# Reshaping a minibinder against a Burkholderiales RND transporter

The site on this RND transporter from Burkholderiales posed a mixed chemical problem. Its strands and loops presented methionine, proline and valine side chains among charged residues and exposed backbone groups. A binder had to cover greasy surface while compensating any polar groups it took away from water.

Target sequence: MTAKHLAAMAGLWLCAATGAQAQTGSHAGHEHDTPPEATPASVPAKAEAWAEGEIRKIDPKTGKVTLKHGYIPSLDMPPMTTVFGISDKQMLSRFKVGDKVRFEAVDENGQLKVTEMVAR

Starting binder, a helical design of 84 residues: SINSRRLLAMLRWQYRQQKKVTDKEGQDQLIENLKFAIEEMGGDDEELKKVLKEMEKSFEEDGEIDYERMEYYIEKLIKLVKQQ

Backbone model:
């Protein structure tokens, strides 16, 4: 084990990515990107610029997931198939290849990471 | 039949992304993503495949990040897609 991937397991990583990079670089100041009012039906679907995708590969040893995804608003990222890091390896154990998901991702200094993922 | 537009949008996004990458692992990940894009959107274009293979081989043999080489290959891919 090298020091490189041990640092990626820090939970604090998620907070820094959502606060600094997304707000200052690509689309900071999206006023209409404030969550639409949560309906009383209460699932926040699409409210926070979540993206949709399908799991193409899971590598639990390195904590990476490959997603074929649609547009990702937070990254201004066009539809493509992309390898993402994931710091919570327990999250990966709840999914399998072929699963359709909604997810949120950030860019941490050129490293793409999934911060939240749920089944659809 | 909009493969060129989708591929250009992805290539231009990757051009901006590669400048943010800070280590060799991120650079290798970007190459893998380019491979996915060309396999998915590049059709039967043999020159795109040839450039991709050249790029993969070029980065296989070094251990340091190389922004100028990455930029060169992404620009080369963009030019090829525009010629279509």
């Amino acid at each position: 084990m090298t020091a490189k991937h041990l640092a990626a397991m820090a939970g604090l990583w998620l907070c820094a990515a959502t606060g600094a990079q997304a707000q200052t670089g690509s689309h900071a100041g999206h006023e209409h990107d404030t969550p639409p009012e949560a309906t009383p039906a209460s699932v926040p679907a699409k409210a926070e610029a979540w993206a949709e995708g399908e799991i193409r590969k899971i590598d639990p040893k390195t904590g990476k997931v490959t997603l074929k995804h649609g547009y990702i608003p937070s990254l201004d990222m066009p539809p493509m198939t992309t390898v993402f890091g994931i710091s919570d390896k327990q999250m990966l154990s709840r999914f399998k290849v072929g699963d359709k998901v909604r997810f949120e991702a950030v860019d941490e200094n050129g490293q793409l990471k999934v911060t939240e993922m749920v089944a659809r | 039949s909009i493969n060129s537009r989708r591929l250009l949008a992805m290539l231009r996004w990757q051009y901006r992304q590669q400048k943010k990458v800070t280590d060799k692992e991120g650079q290798d990940q970007l190459i893998e993503n380019l491979k996915f894009a060309i396999e998915e959107m590049g059709g039967d274009d043999e020159e795109l495949k040839k450039v991709l293979k050249e790029m993969e081989k070029s980065f296989e043999e070094d251990g340091e990040i190389d922004y100028e080489r990455m930029e060169y290959y992404i620009e080369k891919l963009i030019k090829l897609v525009k010629q279509q």

Every structure and change in binding described here was predicted, not measured. Each mutant was built on the template, the best design up to that point, and compared with it. All replacements were in the binder, and target residues are identified as such.

## Gly9 and Thr14

With glycine in place of Ala9 and threonine in place of Gln14, the binder was predicted to grip more loosely than the template. Ala9 had rested on target Pro78, which glycine only grazed, and threonine lost Gln14's faint contact with target Met80. Both new residues also favor helices less, so either could have been responsible. Neither was kept.

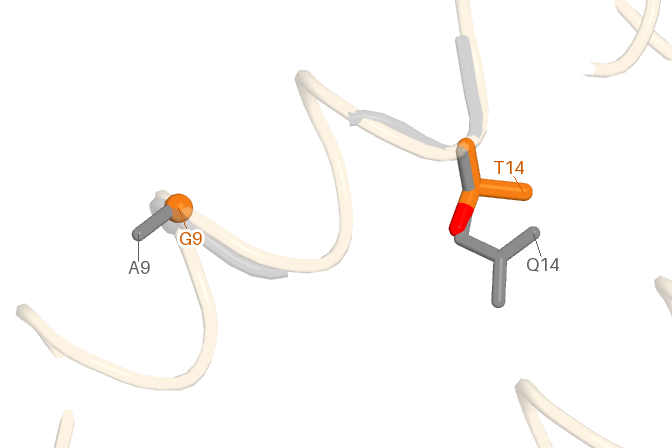
Gly9 and Thr14 in orange, with the old side chains overlaid in gray; target residues, blue in close-ups, were too distant to draw. Each close-up shows one of several predicted models, with close polar atoms joined by dashes; the text follows the consensus of the predictions, so the two can differ.

## Leu40

The mutant with leucine in place of Glu40 showed reduced predicted binding and was dropped. Glutamate had formed a salt bridge with target Lys68 and a hydrogen bond to target Thr81. Leucine lay against that threonine but could make neither bond, suggesting that this spot preferred a polar partner.

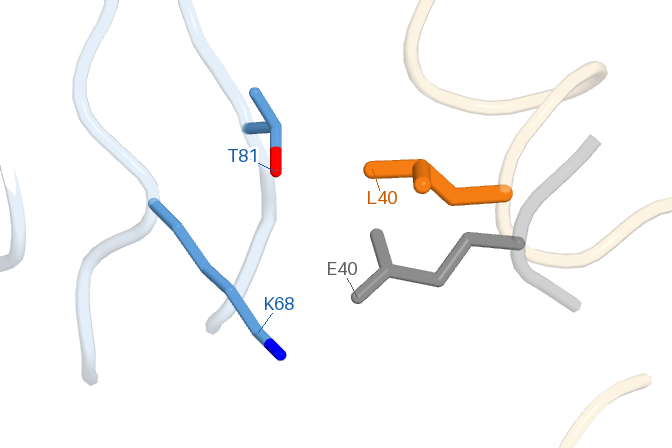
Leucine in place of Glu40, beside target Lys68 and Thr81.

## Ala26

Alanine in place of Gly26 gave what was predicted to be the stronger binder, and it became the template. Glycine had brushed target Gln111; alanine also reached target Gly110, still lightly. Nearby, Thr22 gained a hydrogen bond to the backbone of target Asn109. The methyl group may have steadied the binder's second helix beside this target loop.

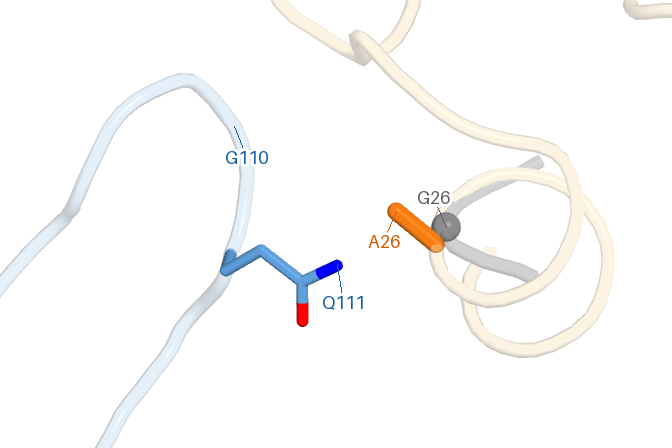
Alanine in place of Gly26, beside target Gly110 and Gln111.

## Tyr13

With tyrosine in place of Trp13, modelled binding was far worse, so tryptophan stayed. It had hydrogen-bonded to the backbone of target Leu75 and Asp76 while nestling against target Met77, Pro78 and Leu112. The mutant could not be placed reliably on the target. Presumably a phenol could not reproduce the indole's broad face and precisely positioned NH.

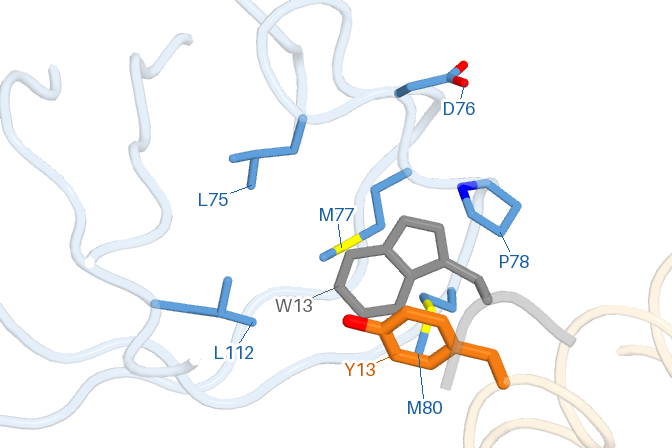
Tyrosine in place of Trp13, with target Leu75 through Pro78, Met80 and Leu112.

## Ile21 and Ser33

With isoleucine in place of Val21 and serine in place of Asn33, the expected grip was about as tight as before. Isoleucine settled against target Gly110, which valine had only skimmed. Serine preserved asparagine's contact with target Thr82 and its hydrogen bond to the backbone of target Val83, so a smaller polar residue apparently sufficed. The template was unchanged.

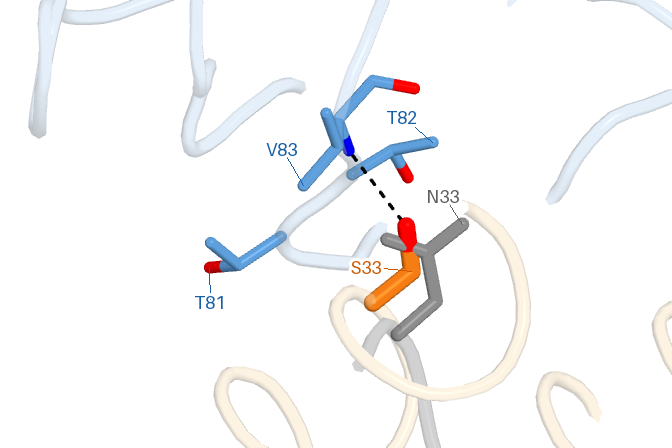
Serine in place of Asn33, beside target Thr81, Thr82 and Val83.

## Arg20 and Ser23

The mutant with arginine in place of Lys20 and serine in place of Asp23 showed improved predicted binding, and both were kept. Arginine maintained the salt bridge to target Asp107, while serine gave up a hydrogen bond to target Gln111. These contacts did not explain the gain, and neither replacement was tested alone.

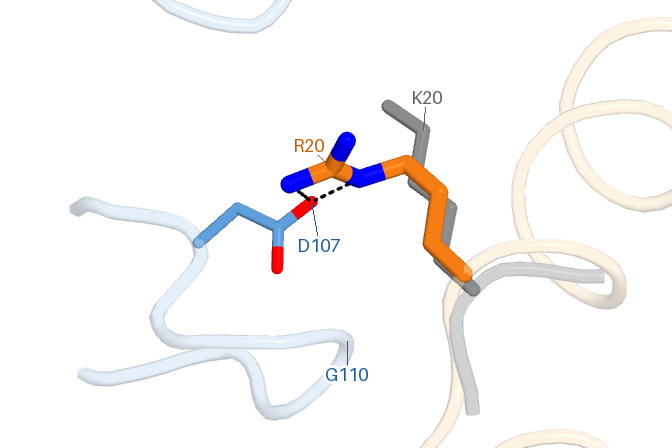
Arginine in place of Lys20, beside target Asp107 and Gly110.

## Tyr26 and Met29

Tyrosine in place of Ala26 and methionine in place of Gln29 gave a far weaker binder in the prediction, and both were discarded. Tyrosine pressed against target Gln111, and methionine extended position 29's contact from target Val83 to target Lys64 and Phe84. Glu40 regained its salt bridge to target Lys68, but Gln17 lost its hydrogen bond to the backbone of target Gly110. Crowding by the ring or loss of the glutamine amide may have outweighed the added contact.

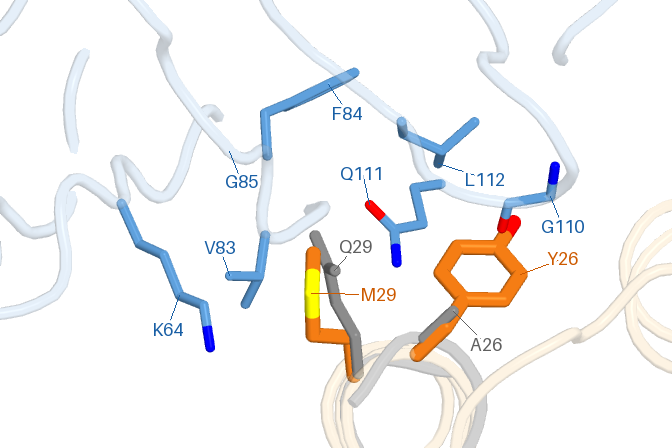
Tyr26 and Met29, with target residues including Lys64, Val83, Phe84 and Gln111.

## Val9 and Phe14

With valine in place of Ala9 and phenylalanine in place of Gln14, modelled binding was better, and the pair entered the template. Glancing contacts became firm ones, valine against target Pro78 and phenylalanine against target Met80. Aromatic rings pair well with methionine, so hydrophobic burial was a plausible cause.

The surroundings changed too. Arg16 gained a salt bridge to target Asp76, Arg20 formed a backbone hydrogen bond with target Gly110, and Ala26 closed onto that glycine. Glu25 lost its salt bridge to target Lys64, and Gln29 its packing against target Val83.

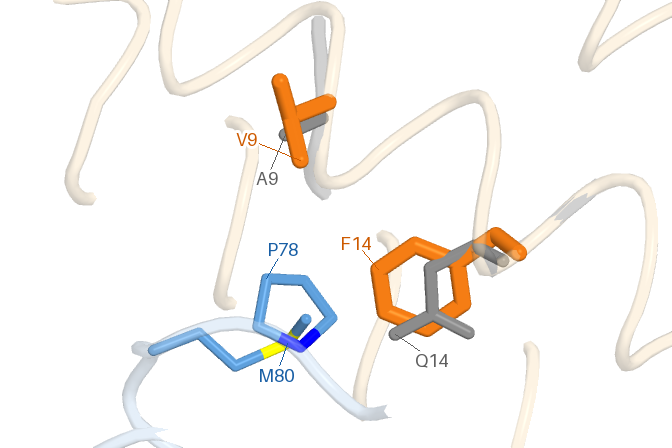
Val9 and Phe14, beside target Pro78 and Met80.

## Phe9 and Asn32

With phenylalanine in place of Val9 and asparagine in place of Glu32, the predicted grip loosened, and the template stood. Phenylalanine still covered target Pro78, but asparagine lost glutamate's salt bridge to target Lys64 and most of its contact with target Val83. Val21 gained packing against target Gly110, while Gln29 lost it against target Leu112. The missing charge was a reasonable suspect, though the larger ring could not be excluded.

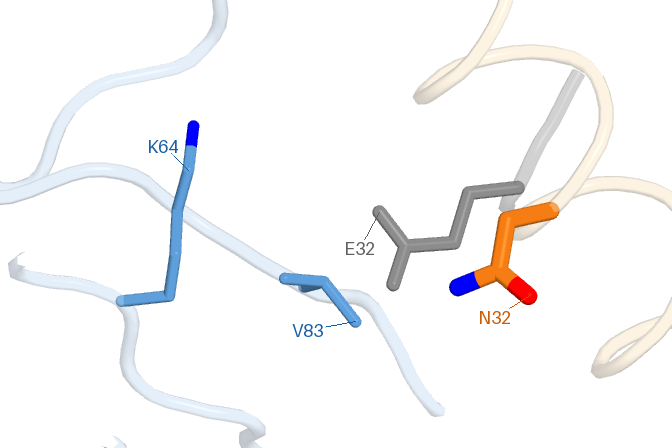
Asparagine in place of Glu32, beside target Lys64 and Val83.

## Ile36

The mutant with isoleucine in place of Phe36 showed improved computed binding and became the template. Phenylalanine had leaned on target Val83, whereas isoleucine sat against target Thr81. The compact, branched side chain probably fitted this strand surface more comfortably.

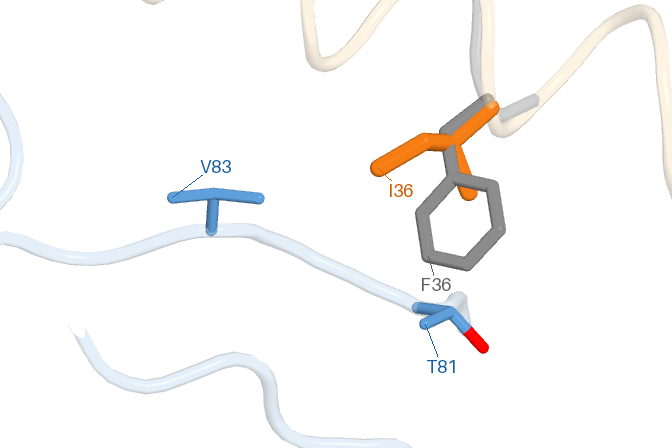
Isoleucine overlaid on the former Phe36, beside target Thr81 and Val83.

## Ile6

Isoleucine in place of Arg6 was predicted to give an equally good binder and was not retained. Neither side chain engaged the target consistently from this early turn of the first helix.

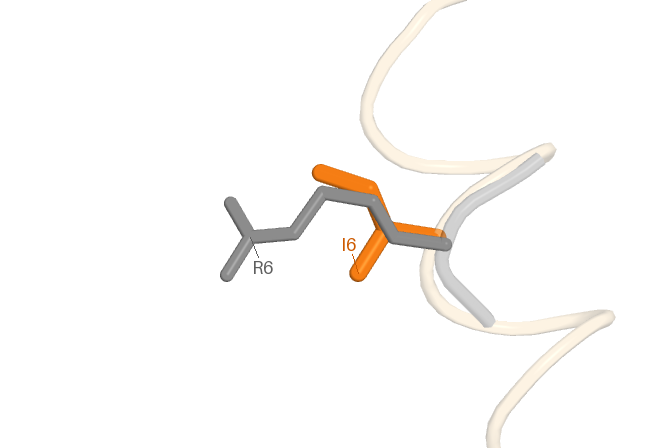
Isoleucine in place of Arg6, with no target residue near enough to draw.

## Arg9 and Phe17

With arginine in place of Val9 and phenylalanine in place of Gln17, modelled binding was about the same, leaving the template unchanged. Arginine scarcely reached target Pro78. Phenylalanine exchanged the hydrogen bond to the backbone of target Gly110 for packing against target Asp107, Gly110 and Leu112. The effects might have cancelled, or both might have been small.

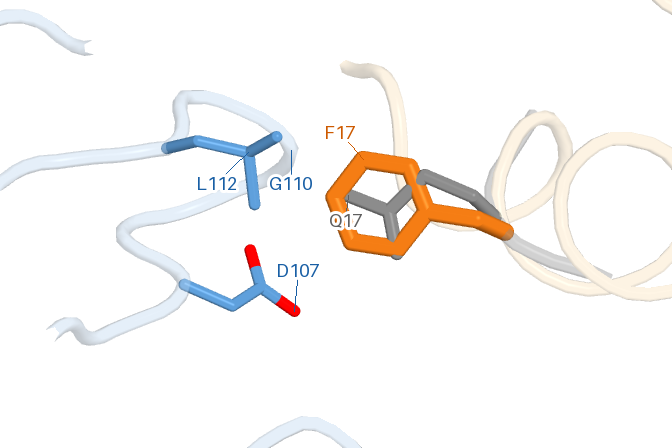
Phenylalanine in place of Gln17, beside target Asp107, Gly110 and Leu112.

## Lys46

With lysine in place of Glu46, the binder was expected to grip about as tightly as the template. This third-helix position made no lasting target contact with either charge, and glutamate stayed.

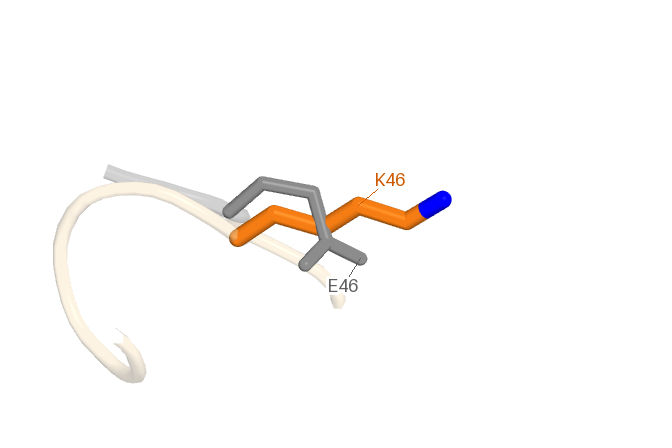
Lysine in place of Glu46, with no target residue in drawing range.

## Lys5 and Arg17

The mutant with lysine in place of Arg5 and arginine in place of Gln17 showed essentially unchanged predicted binding and was set aside. Position 5 remained off the interface. Arg17 traded the hydrogen bond to target Gly110 for a salt bridge to target Asp107, while Thr22 lost a hydrogen bond to the backbone of target Asn109. The new ion pair may merely have repaid those losses.

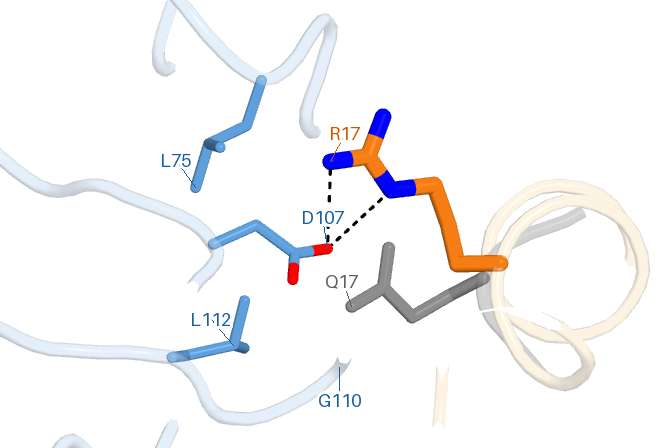
Arginine in place of Gln17, with target Leu75, Asp107, Gly110 and Leu112.

## Thr12

Threonine in place of Arg12 was computed to bind about as well as the template and was not adopted. Neither residue held a stable contact with the target, which probably explained the indifference.

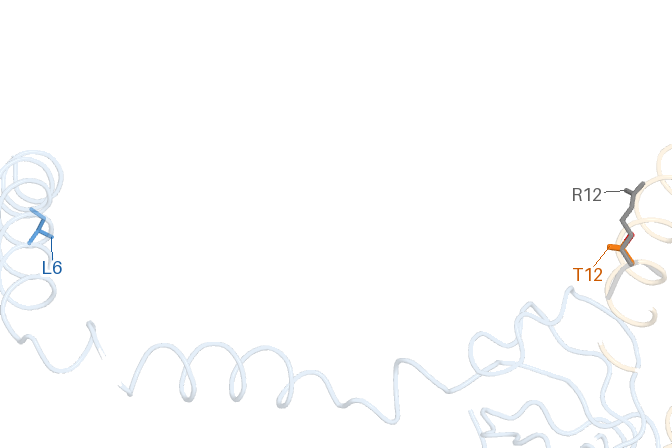
Threonine in place of Arg12, with target Leu6.

## Phe17

With phenylalanine alone in place of Gln17, modelled binding was about the same, and glutamine stayed. The ring again replaced a hydrogen bond with packing against target Asp107, Gly110 and Leu112, while Thr22 lost its packing against target Asn109. By implication, the earlier Arg9 had cost little, hinting that Phe14 mattered more than Val9 when they arrived together.

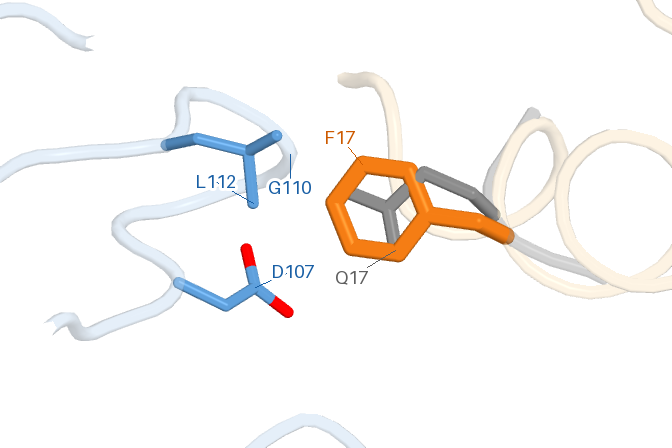
Phenylalanine in place of Gln17, with target Asp107, Gly110 and Leu112.

## Trp1 and Leu29

With tryptophan in place of Ser1 and leucine in place of Gln29, the predicted grip was looser, and neither was kept. Position 1 had no persistent target contact either way. In this template, Gln29 hydrogen-bonded to the backbone of target Val83 and Leu112 and lay against target Gln111 and Leu112. Leucine instead met target Lys64 and Val83, and the binder shifted. Ala26 lost its packing against target Gly110, and Glu32 its hold on target Lys64 and Val83. As with methionine here, removing the amide may have released a tether to the target's strands.

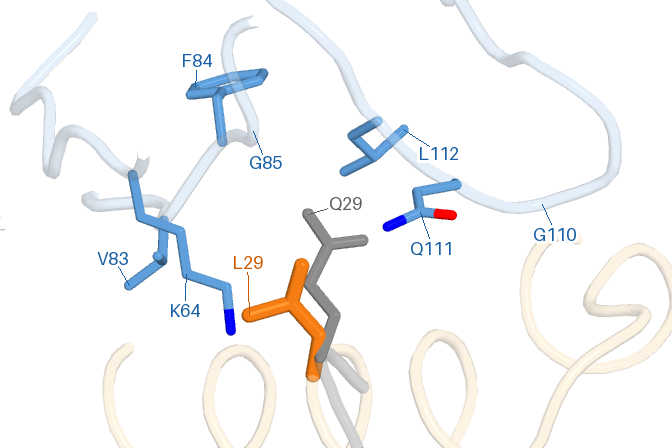
Leucine in place of Gln29, with target residues including Lys64, Val83, Gln111 and Leu112.

## Phe17 and Arg24

The mutant with phenylalanine in place of Gln17 and arginine in place of Lys24 showed no clear change in predicted binding and was not carried forward. Phenylalanine made its familiar exchange, and Thr22 again lost packing against target Asn109. Neither basic residue at position 24 engaged the target steadily.

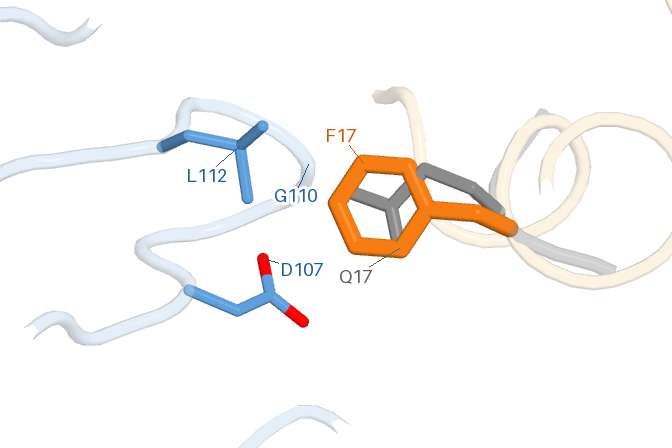
Phenylalanine in place of Gln17, near target Asp107, Gly110 and Leu112.

## Phe17 and Ala21

Phenylalanine in place of Gln17 and alanine in place of Val21 gave a predicted match for the template, which was retained. The ring sat as before, and alanine, like valine, only brushed target Asn109 and Gly110. Thr22 lost its packing and backbone-to-backbone hydrogen bond with target Asn109, apparently at little net cost.

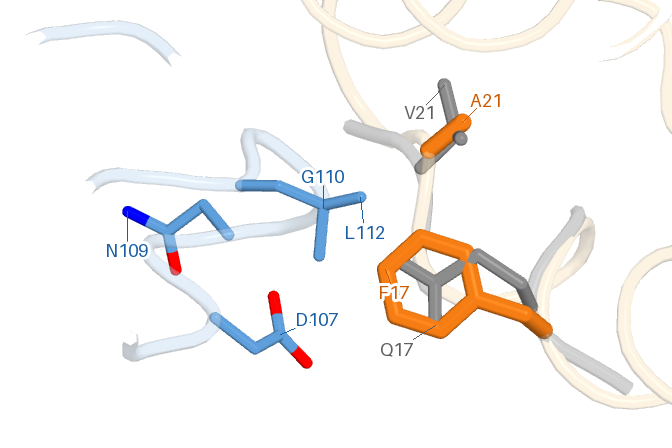
Phe17 and Ala21, with target Asp107, Asn109, Gly110 and Leu112.

## The resulting design and the site's preferences

The best design carried Val9, Phe14, Arg20, Ser23, Ala26 and Ile36. It was predicted to bind far better than the starting binder, with a confidently modelled interface.

Final sequence: SINSRRLLVMLRWFYRQQKRVTSKEAQDQLIENLKIAIEEMGGDDEELKKVLKEMEKSFEEDGEIDYERMEYYIEKLIKLVKQQ

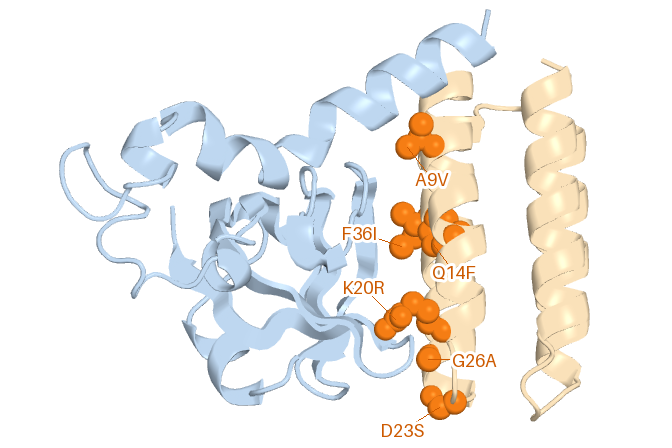
The final complex, with the target pale blue, the binder pale orange and the changed side chains as orange spheres.

On the binder's first helix, the predictions favored tryptophan at 13, combining backbone hydrogen bonding with broad hydrophobic contact. Met10 and Phe14 covered target Met80, and Val9 covered target Pro78, although that contact seemed dispensable. Arg16 and Arg20 supplied positive charges opposite target Asp76 and Asp107.

On the second helix, they favored alanine at 26 and isoleucine over phenylalanine at 36. The other preferences were polar: glutamine at 29 and asparagine or serine at 33 for the target's backbone, glutamate at 32 for target Lys64, and glutamate at 40 for target Thr81. The evidence at 29, 32 and 33 came only from paired replacements. Position 17 accepted amide, aromatic and basic side chains, and changes confined to positions off the interface brought no predicted gain.

The predictions argued against tyrosine at 13 and leucine at 40 and, less directly, against bulk at 26, hydrophobic residues at 29 and loss of charge at 32. Overall, they favored covering the target's greasy patch while preserving polar partners along its strands.